# Editing a nanobody against a Xanthomonadales SH3 domain-containing protein

The target is an SH3 domain-containing protein from Xanthomonadales.

Target sequence: MLRAITGTVTRDVDAEDALPLTLQAGDQVRVGQAHPDWPDYFWCDDGGLCAGWVPRSVLQITGMLGIAKVEYCSNHLSARAGDPVRIMWKGDGFPSIWCENRDGDRGWIPYDALDIPPDQGVETQ

Starting nanobody, numbered sequentially along the chain: QVQLQESGGGLVQAGGSLRLSCAASGSIVSDNIMTWYRQAPGKQREWVATMYPDGNKYYASSVEGRFTLSRDNAKNTVYLQMNSLKPEDTAVYYCNLKNPAGHYWGQGTQVTVSS

Structure prediction before any mutation:
Amino acid sequence: MLRAITGTVTRDVDAEDALPLTLQAGDQVRVGQAHPDWPDYFWCDDGGLCAGWVPRSVLQITGMLGIAKVEYCSNHLSARAGDPVRIMWKGDGFPSIWCENRDGDRGWIPYDALDIPPDQGVETQ
Amino acid sequence: QVQLQESGGGLVQAGGSLRLSCAASGSIVSDNIMTWYRQAPGKQREWVATMYPDGNKYYASSVEGRFTLSRDNAKNTVYLQMNSLKPEDTAVYYCNLKNPAGHYWGQGTQVTVSS
Repeated sequence: MLRAITGTVTRDVDAEDALPLTLQAGDQVRVGQAHPDWPDYFWCDDGGLCAGWVPRSVLQITGMLGIAKVEYCSNHLSARAGDPVRIMWKGDGFPSIWCENRDGDRGWIPYDALDIPPDQGVETQ
Repeated sequence: QVQLQESGGGLVQAGGSLRLSCAASGSIVSDNIMTWYRQAPGKQREWVATMYPDGNKYYASSVEGRFTLSRDNAKNTVYLQMNSLKPEDTAVYYCNLKNPAGHYWGQGTQVTVSS
């Protein structure tokens, strides 16, 4: 079981990803341009219908080819203000945090839509 | 912050045309995934059409051949040209922008197609 850090959703988030990009380690993607506002994210597609923004840290990039170094899914998670979510992963400088809701669904939630206590509520700021 | 404003909805007779607009601020439409959804009363929200940053466009089978996406980068606006409208196209149409941080939605614009 992953370390159970619980955050609280602070505003309603409505996310609907029709064709999220899901990668396993070793998967290939075609790599396009970096996003101008998030230059560590590259436009990628799987050669089919699925496409999305992928962080540079997920990829080994050679020219217009990327190989996923780790699992990655571009899915964003819908949530309502007040919902508890498990923080599954977060990284410095990332605009969103990989979370799991009570139903076991996983996805990114915008950093500015989460309140994450520093350590089980021991420290308040 | 990213804000989207839809416009161009209204009442039109079957066979008519409307052009919906989605004007964005706080983010550039050509840098992001731009999608139209629609929701009729009592029904689930339905995907209509998507434009990717690379310019590729995809349409739901129910609208392909009748609806056309375009964008005007100078106005930072995406358009949905809707031709040969049918009563079953009646819905609130929503614009969505997706970037690495998340999804952003407009308030929706009502399209009503009368027989």

All structures here are computed, as is every verdict on whether an edit helps, hurts or preserves binding; nothing was measured.

1. The first round is P100M+H103V, both in the binder's CDR3. P100 packs against target H35, W38, Y41 and W53, while H103 lies against target A15, E16 and H76 and hydrogen-bonds to D17. Predicted affinity falls sharply. The variant has no reliable modelled pose, and either edit could be responsible.

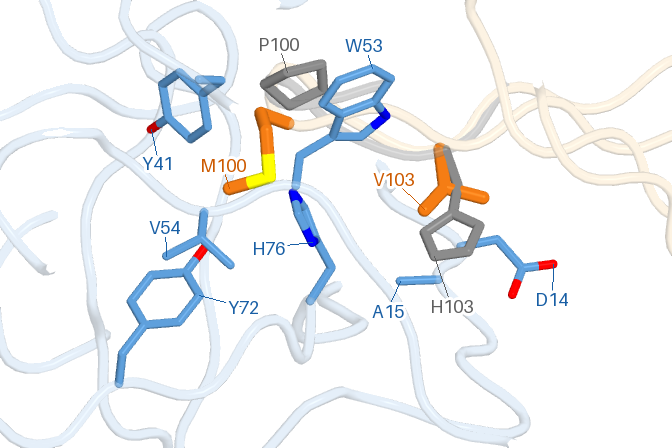
P100M+H103V laid onto the earlier pose near target A15, Y41, W53 and H76, with old side chains gray, new ones orange and target residues blue. Only one of the repeated predictions is pictured each time, with dashes for its possible hydrogen bonds; the text counts only contacts that most of the models share.

2. P100R changes only the proline in that aromatic cluster. The variant is predicted to bind far more weakly, again without a trustworthy pose. A compact ring that stiffens the loop and stacks on aromatics is probably hard to replace with a long, charged chain.

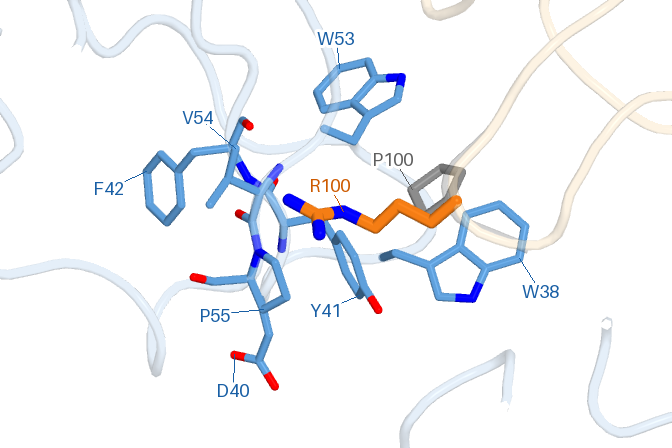
P100R laid onto the earlier pose, with target W38, Y41 and W53.

3. Next comes K98T+N99G, also in CDR3. Binder K98 forms a salt bridge with target D17, packs on H76 and hydrogen-bonds to the S74 backbone; binder N99 only grazes target H35, W38, W53 and H76. Predicted affinity is much lower, and the placement is uncertain. Losing the charge pair could explain this, but so could a looser loop.

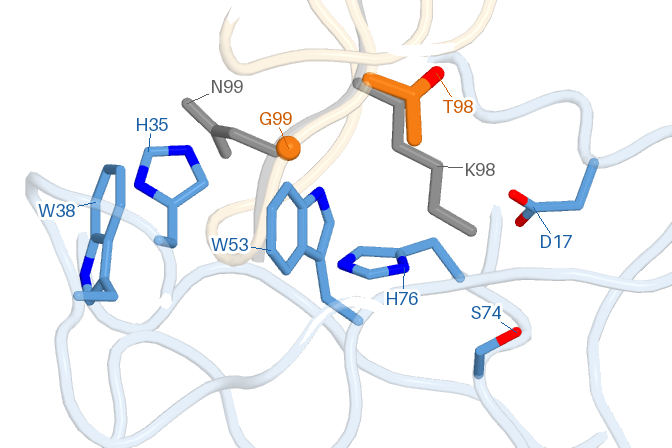
K98T+N99G laid onto the earlier pose, with target D17, W38, S74 and H76.

4. H103K alone replaces the histidine that hydrogen-bonds to target D17 and rests on A15, E16 and H76. Predicted affinity drops steeply, and no dependable pose emerges. Lysine would seem a natural partner for those acidic residues, so the contacts offer no clear explanation.

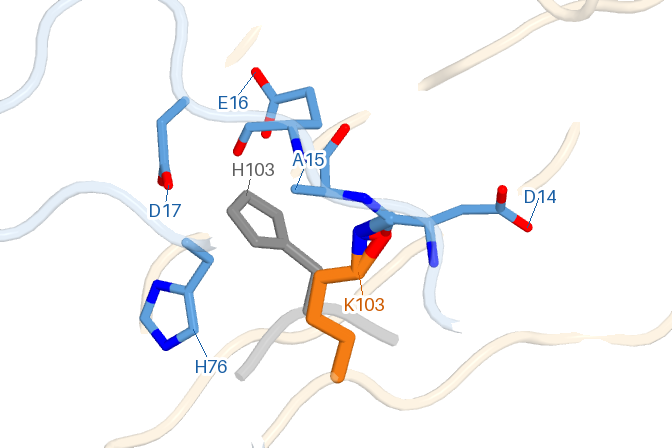
H103K, with target A15, E16, D17 and H76.

5. P100M+H103Y pairs methionine at the aromatic cluster with a larger ring in place of the histidine beside target D17. This variant is predicted to bind much more weakly and cannot be placed with confidence. It shares P100M with round 1, which casts suspicion on that edit without isolating it.

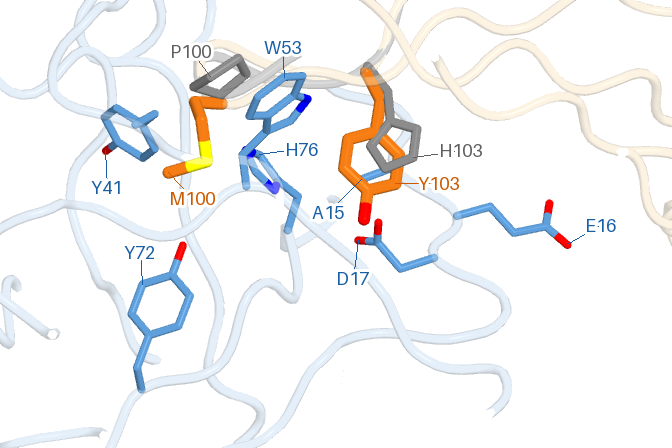
P100M+H103Y laid onto the earlier pose, with target D17, Y41, W53 and H76.

6. P100G+G102W strips the ring from binder position 100 and adds bulk at G102, which only brushes target H76. Predicted affinity falls a long way, with no credible pose. The tryptophan may contribute, but every variant lacking P100 has now behaved this way.

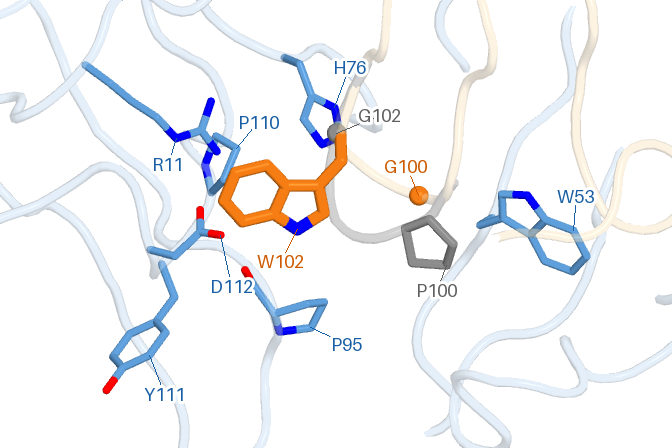
P100G+G102W laid onto the earlier pose, with target W53, H76, P110 and D112.

7. N32W moves to CDR1, where the binder's asparagine hydrogen-bonds to target H35. Predicted affinity is far lower, and the pose is unresolved. The site probably suits a small polar group better than a bulky indole.

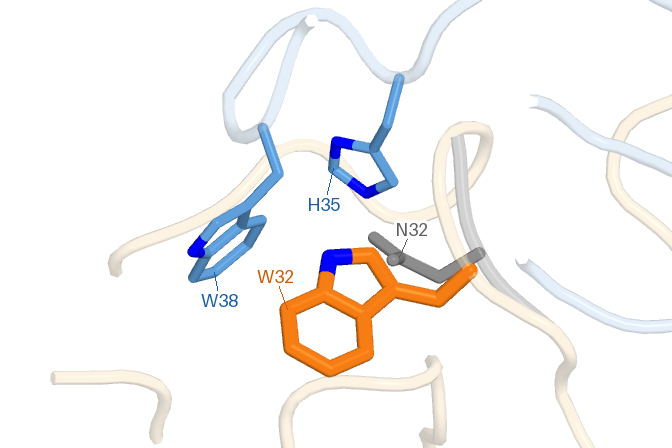
N32W, with target H35 and W38.

8. In A101R+G102A, the binder's alanine sits against target W38 and P95, and its glycine hardly reaches H76. The pair is predicted to bind far more weakly, with no convincing pose. Arginine may be too large for the alanine's niche, though the two edits cannot be separated.

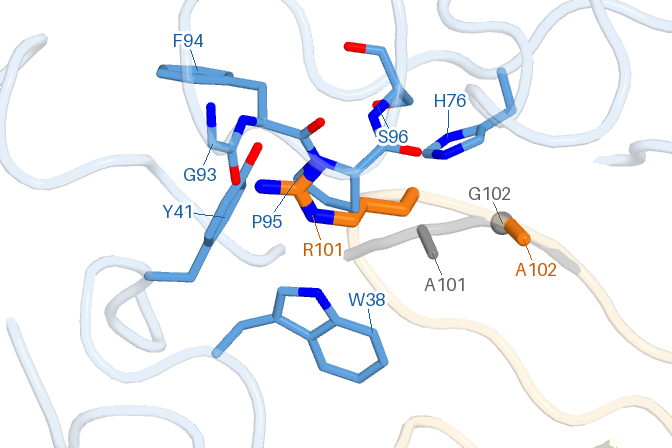
A101R+G102A laid onto the earlier pose, with target W38, H76 and P95.

9. Y52M, in CDR2, replaces a tyrosine that packs on target W43 and A51. Predicted affinity rises sharply, and this becomes the current lead. Methionine keeps both contacts and adds target D45. Binder I33 shifts from target W43 onto G52 and W53, while binder Y37 loses target E16 and binder R45 packs against it. A slimmer, flexible side chain probably lets the binder settle better against these strands.

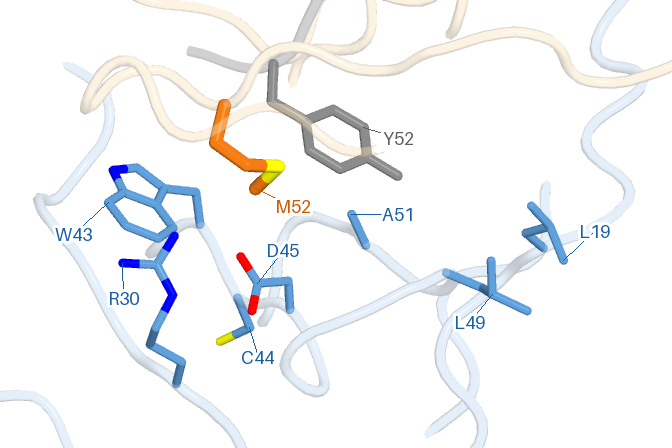
Y52M, with target W43, D45 and A51.

10. P53R+Y58E changes two CDR2 residues of the new lead. P53 packs on target W43 and W53, and Y58 hydrogen-bonds to target D45 and lies along G47 and G48. Predicted affinity is much lower. R53 turns toward target P36 and the A34 backbone, and E58 pairs with target R30. These new contacts apparently cannot repay the lost tryptophan packing and D45 bond, though neither edit is tested alone.

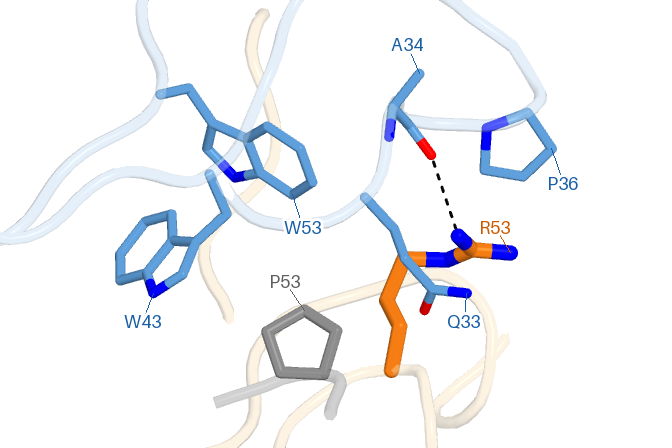
P53R, with target A34, P36, W43 and W53.

11. D54G removes a CDR2 aspartate that, in the current lead, forms a salt bridge with target R30 and packs on W43. The variant is predicted to bind much more weakly. Glycine makes no lasting contact, and binder I33, M52 and Y58 each lose one too. The aspartate seems to hold the surrounding surface in register.

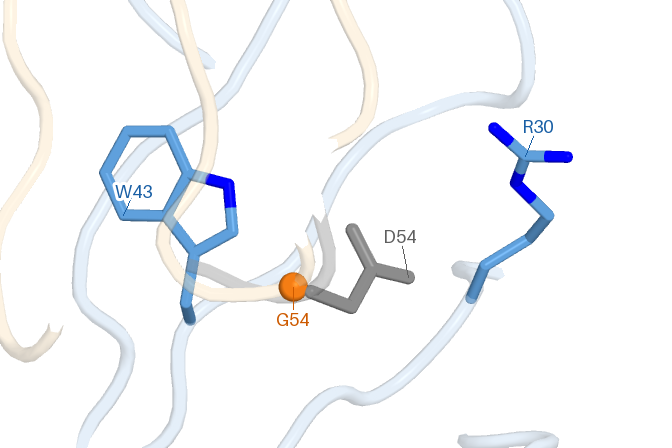
D54G, with target R30 and W43.

12. K57I+H103I combines a CDR2 position that has no steady contact with the CDR3 histidine, now hydrogen-bonded to the target's A15 backbone and packed on D17 and H76. Predicted affinity rises, and both edits are carried forward. I57 stays clear of the target, I103 packs on target A15, D17 and H76, and binder K98 gains a salt bridge to D17 and a hydrogen bond to the A51 backbone. Position 103 is the likelier source, since it touches the target, but this remains an inference.

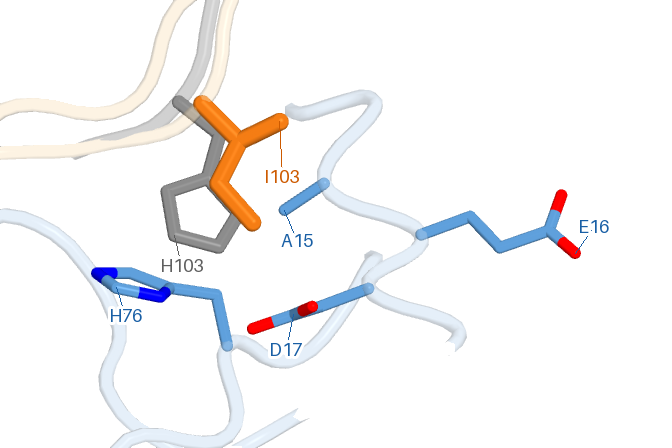
H103I, with target A15, D17 and H76.

13. M52A+Y58K shortens the methionine lying on target W43, D45 and A51 and replaces the tyrosine bonded to D45. Predicted affinity is essentially unchanged, so the current lead stays. A52 retains only W43, while K58 packs on target L49 and hydrogen-bonds to the G48 backbone. Either both edits are tolerated, or a loss at one offsets a gain at the other.

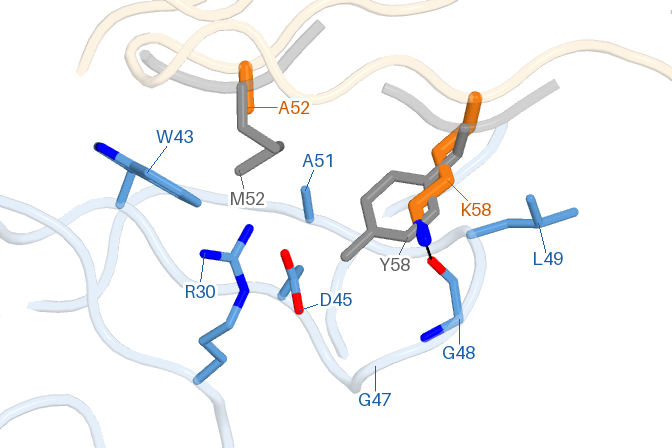
M52A+Y58K, with target W43, D45, G48, L49 and A51.

14. D54R reverses the charge of the binder residue paired with target R30 and resting on W43. Predicted affinity falls steeply. The arginine only skims target Q33, and binder M52 and Y58 lose contacts with target D45. Together with D54G, this suggests that the acid itself matters.

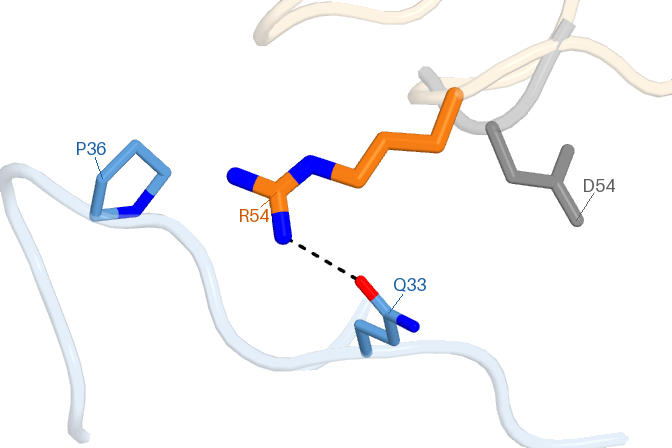
D54R, with the old binder laid onto the new pose and target Q33 and P36 drawn.

15. I33L rearranges the branching of a CDR1 side chain that packs on target A51, G52 and W53. The result is predicted to bind far more weakly. Leucine lies on target W43 instead, binder W47 loses target L19 and L49, and binder D54 ends up near the like-charged target D45. Shape evidently counts here, beyond simple hydrophobicity.

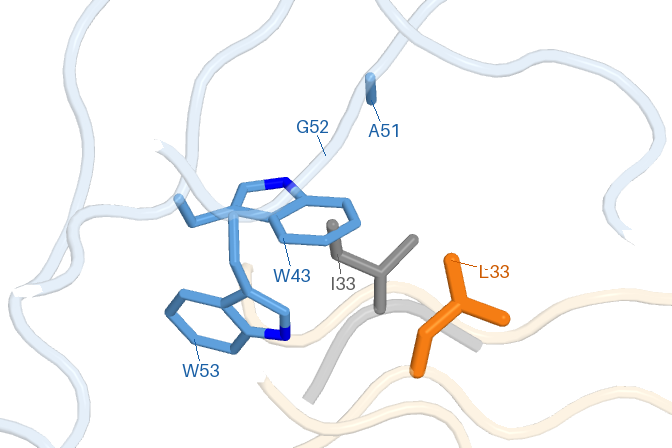
I33L, with target W43, A51, G52 and W53.

16. P53S changes only the binder proline that packs on target W43 and W53. Predicted affinity is far lower. Serine makes just a glancing contact with target Q33, and binder I33 slips from target A51 and G52 onto W43. As in round 10, losing this ring seems to cost both its own packing and its neighbour's position.

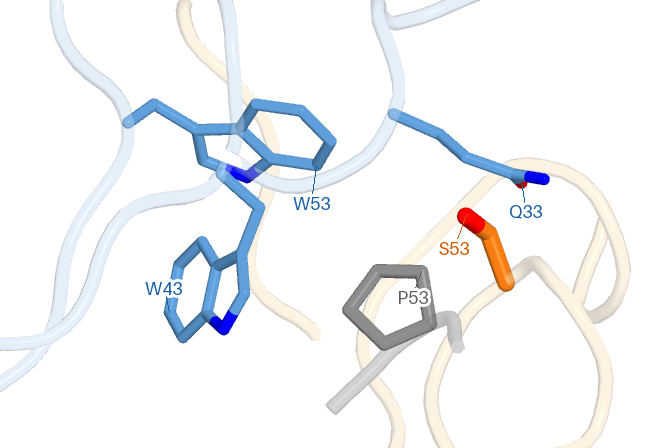
P53S, with target Q33, W43 and W53.

17. Y58K+G102R replaces the binder tyrosine on target D45, G47 and G48 and the glycine that grazes H76. The pair is predicted to bind more tightly and becomes the current lead. K58 forms a salt bridge with target D45, packs on L49 and hydrogen-bonds to the G48 backbone. R102 packs on target P110 and pairs with D112, although it also approaches the positive R11. Either new charge pair, or both, could account for the gain.

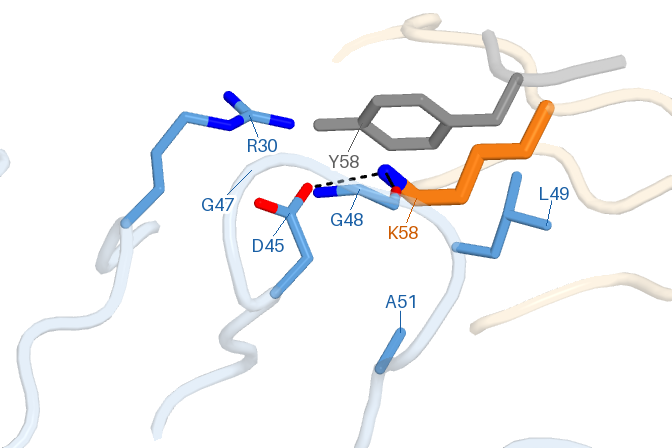
Y58K, with target D45, G47, G48 and L49.

18. N32D+R102G puts an acid where the binder hydrogen-bonds to target H35 and removes the arginine from P110 and D112. Predicted affinity falls. D32 keeps the hydrogen bond, whereas G102 is left with only a faint touch on target H76. The lost arginine contacts are the visible cost, but the added negative charge may also hurt.

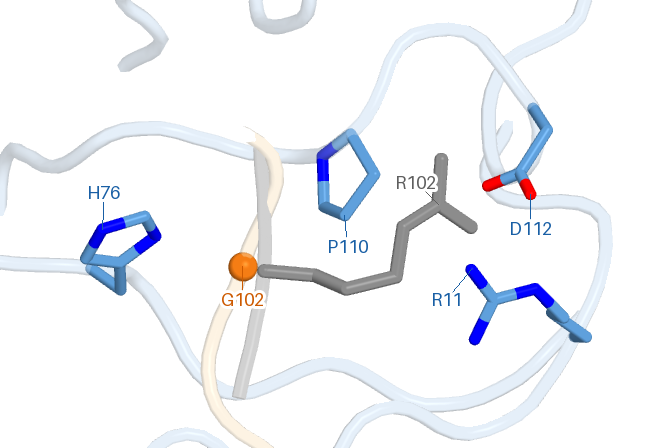
R102G, with target R11, H76, P110 and D112.

19. R102G+I103Q removes the same arginine and replaces the isoleucine packed on target A15 and H76. Predicted affinity holds about level, and the current lead is kept. Q103 hydrogen-bonds to target D17 and the E16 backbone, while binder K98 trades its D17 salt bridge for a bond to that backbone. Glutamine may compensate for the arginine, or R102 may contribute less than round 18 suggests.

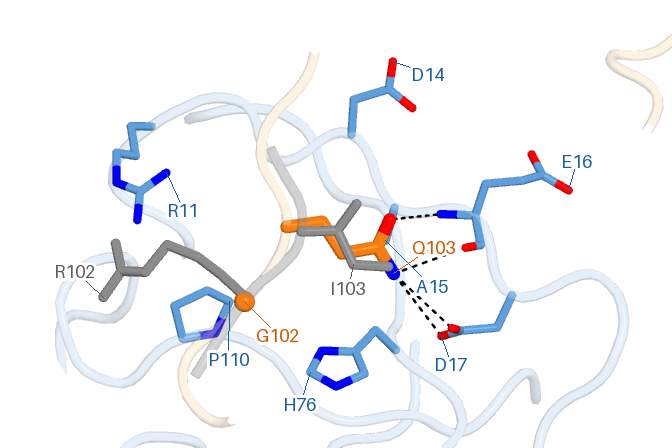
R102G+I103Q, with target A15, E16, D17, H76 and P110.

The best design overall comes from round 17 and carries Y52M+K57I+Y58K+G102R+H103I. It has a confidently modelled interface and is predicted to bind far more tightly than the starting nanobody.

Final sequence: QVQLQESGGGLVQAGGSLRLSCAASGSIVSDNIMTWYRQAPGKQREWVATMMPDGNIKYASSVEGRFTLSRDNAKNTVYLQMNSLKPEDTAVYYCNLKNPARIYWGQGTQVTVSS

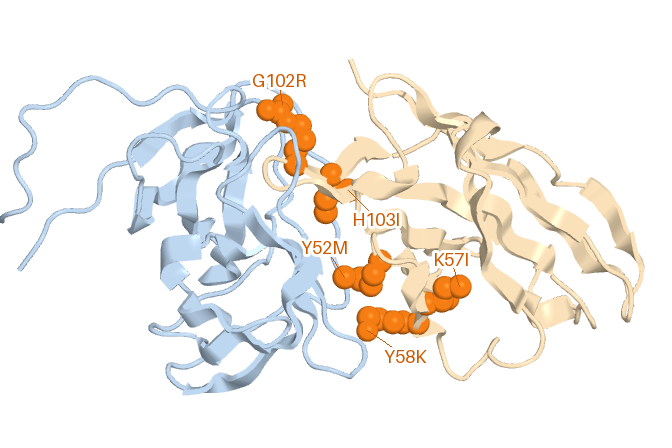
The final complex, with the target pale blue, the binder pale orange and side chains that differ from the start as orange spheres.

The predictions favor compact, well-fitted side chains against this target's aromatics: binder P100 among target H35, W38, Y41 and W53, binder P53 on W43 and W53, and isoleucine rather than leucine at binder position 33. Methionine in place of tyrosine at binder position 52 gives the clearest gain. The small binder residues N32, at target H35, and A101, at W38 and P95, are best retained.

Around that core, the predictions favor matched charges, most clearly binder D54 with target R30. Binder K98 with target D17, K58 with D45 and R102 with D112 fit the pattern, though none is tested alone. In the framework, binder R45 pairs with target D14 and E16, and binder W47 covers target L19 and L49. Binder position 103 accepts isoleucine or glutamine in the combinations tried. The changes to avoid are replacing either proline, removing the acid at 54, adding bulk at 32 and probably 101, and placing lysine at 103.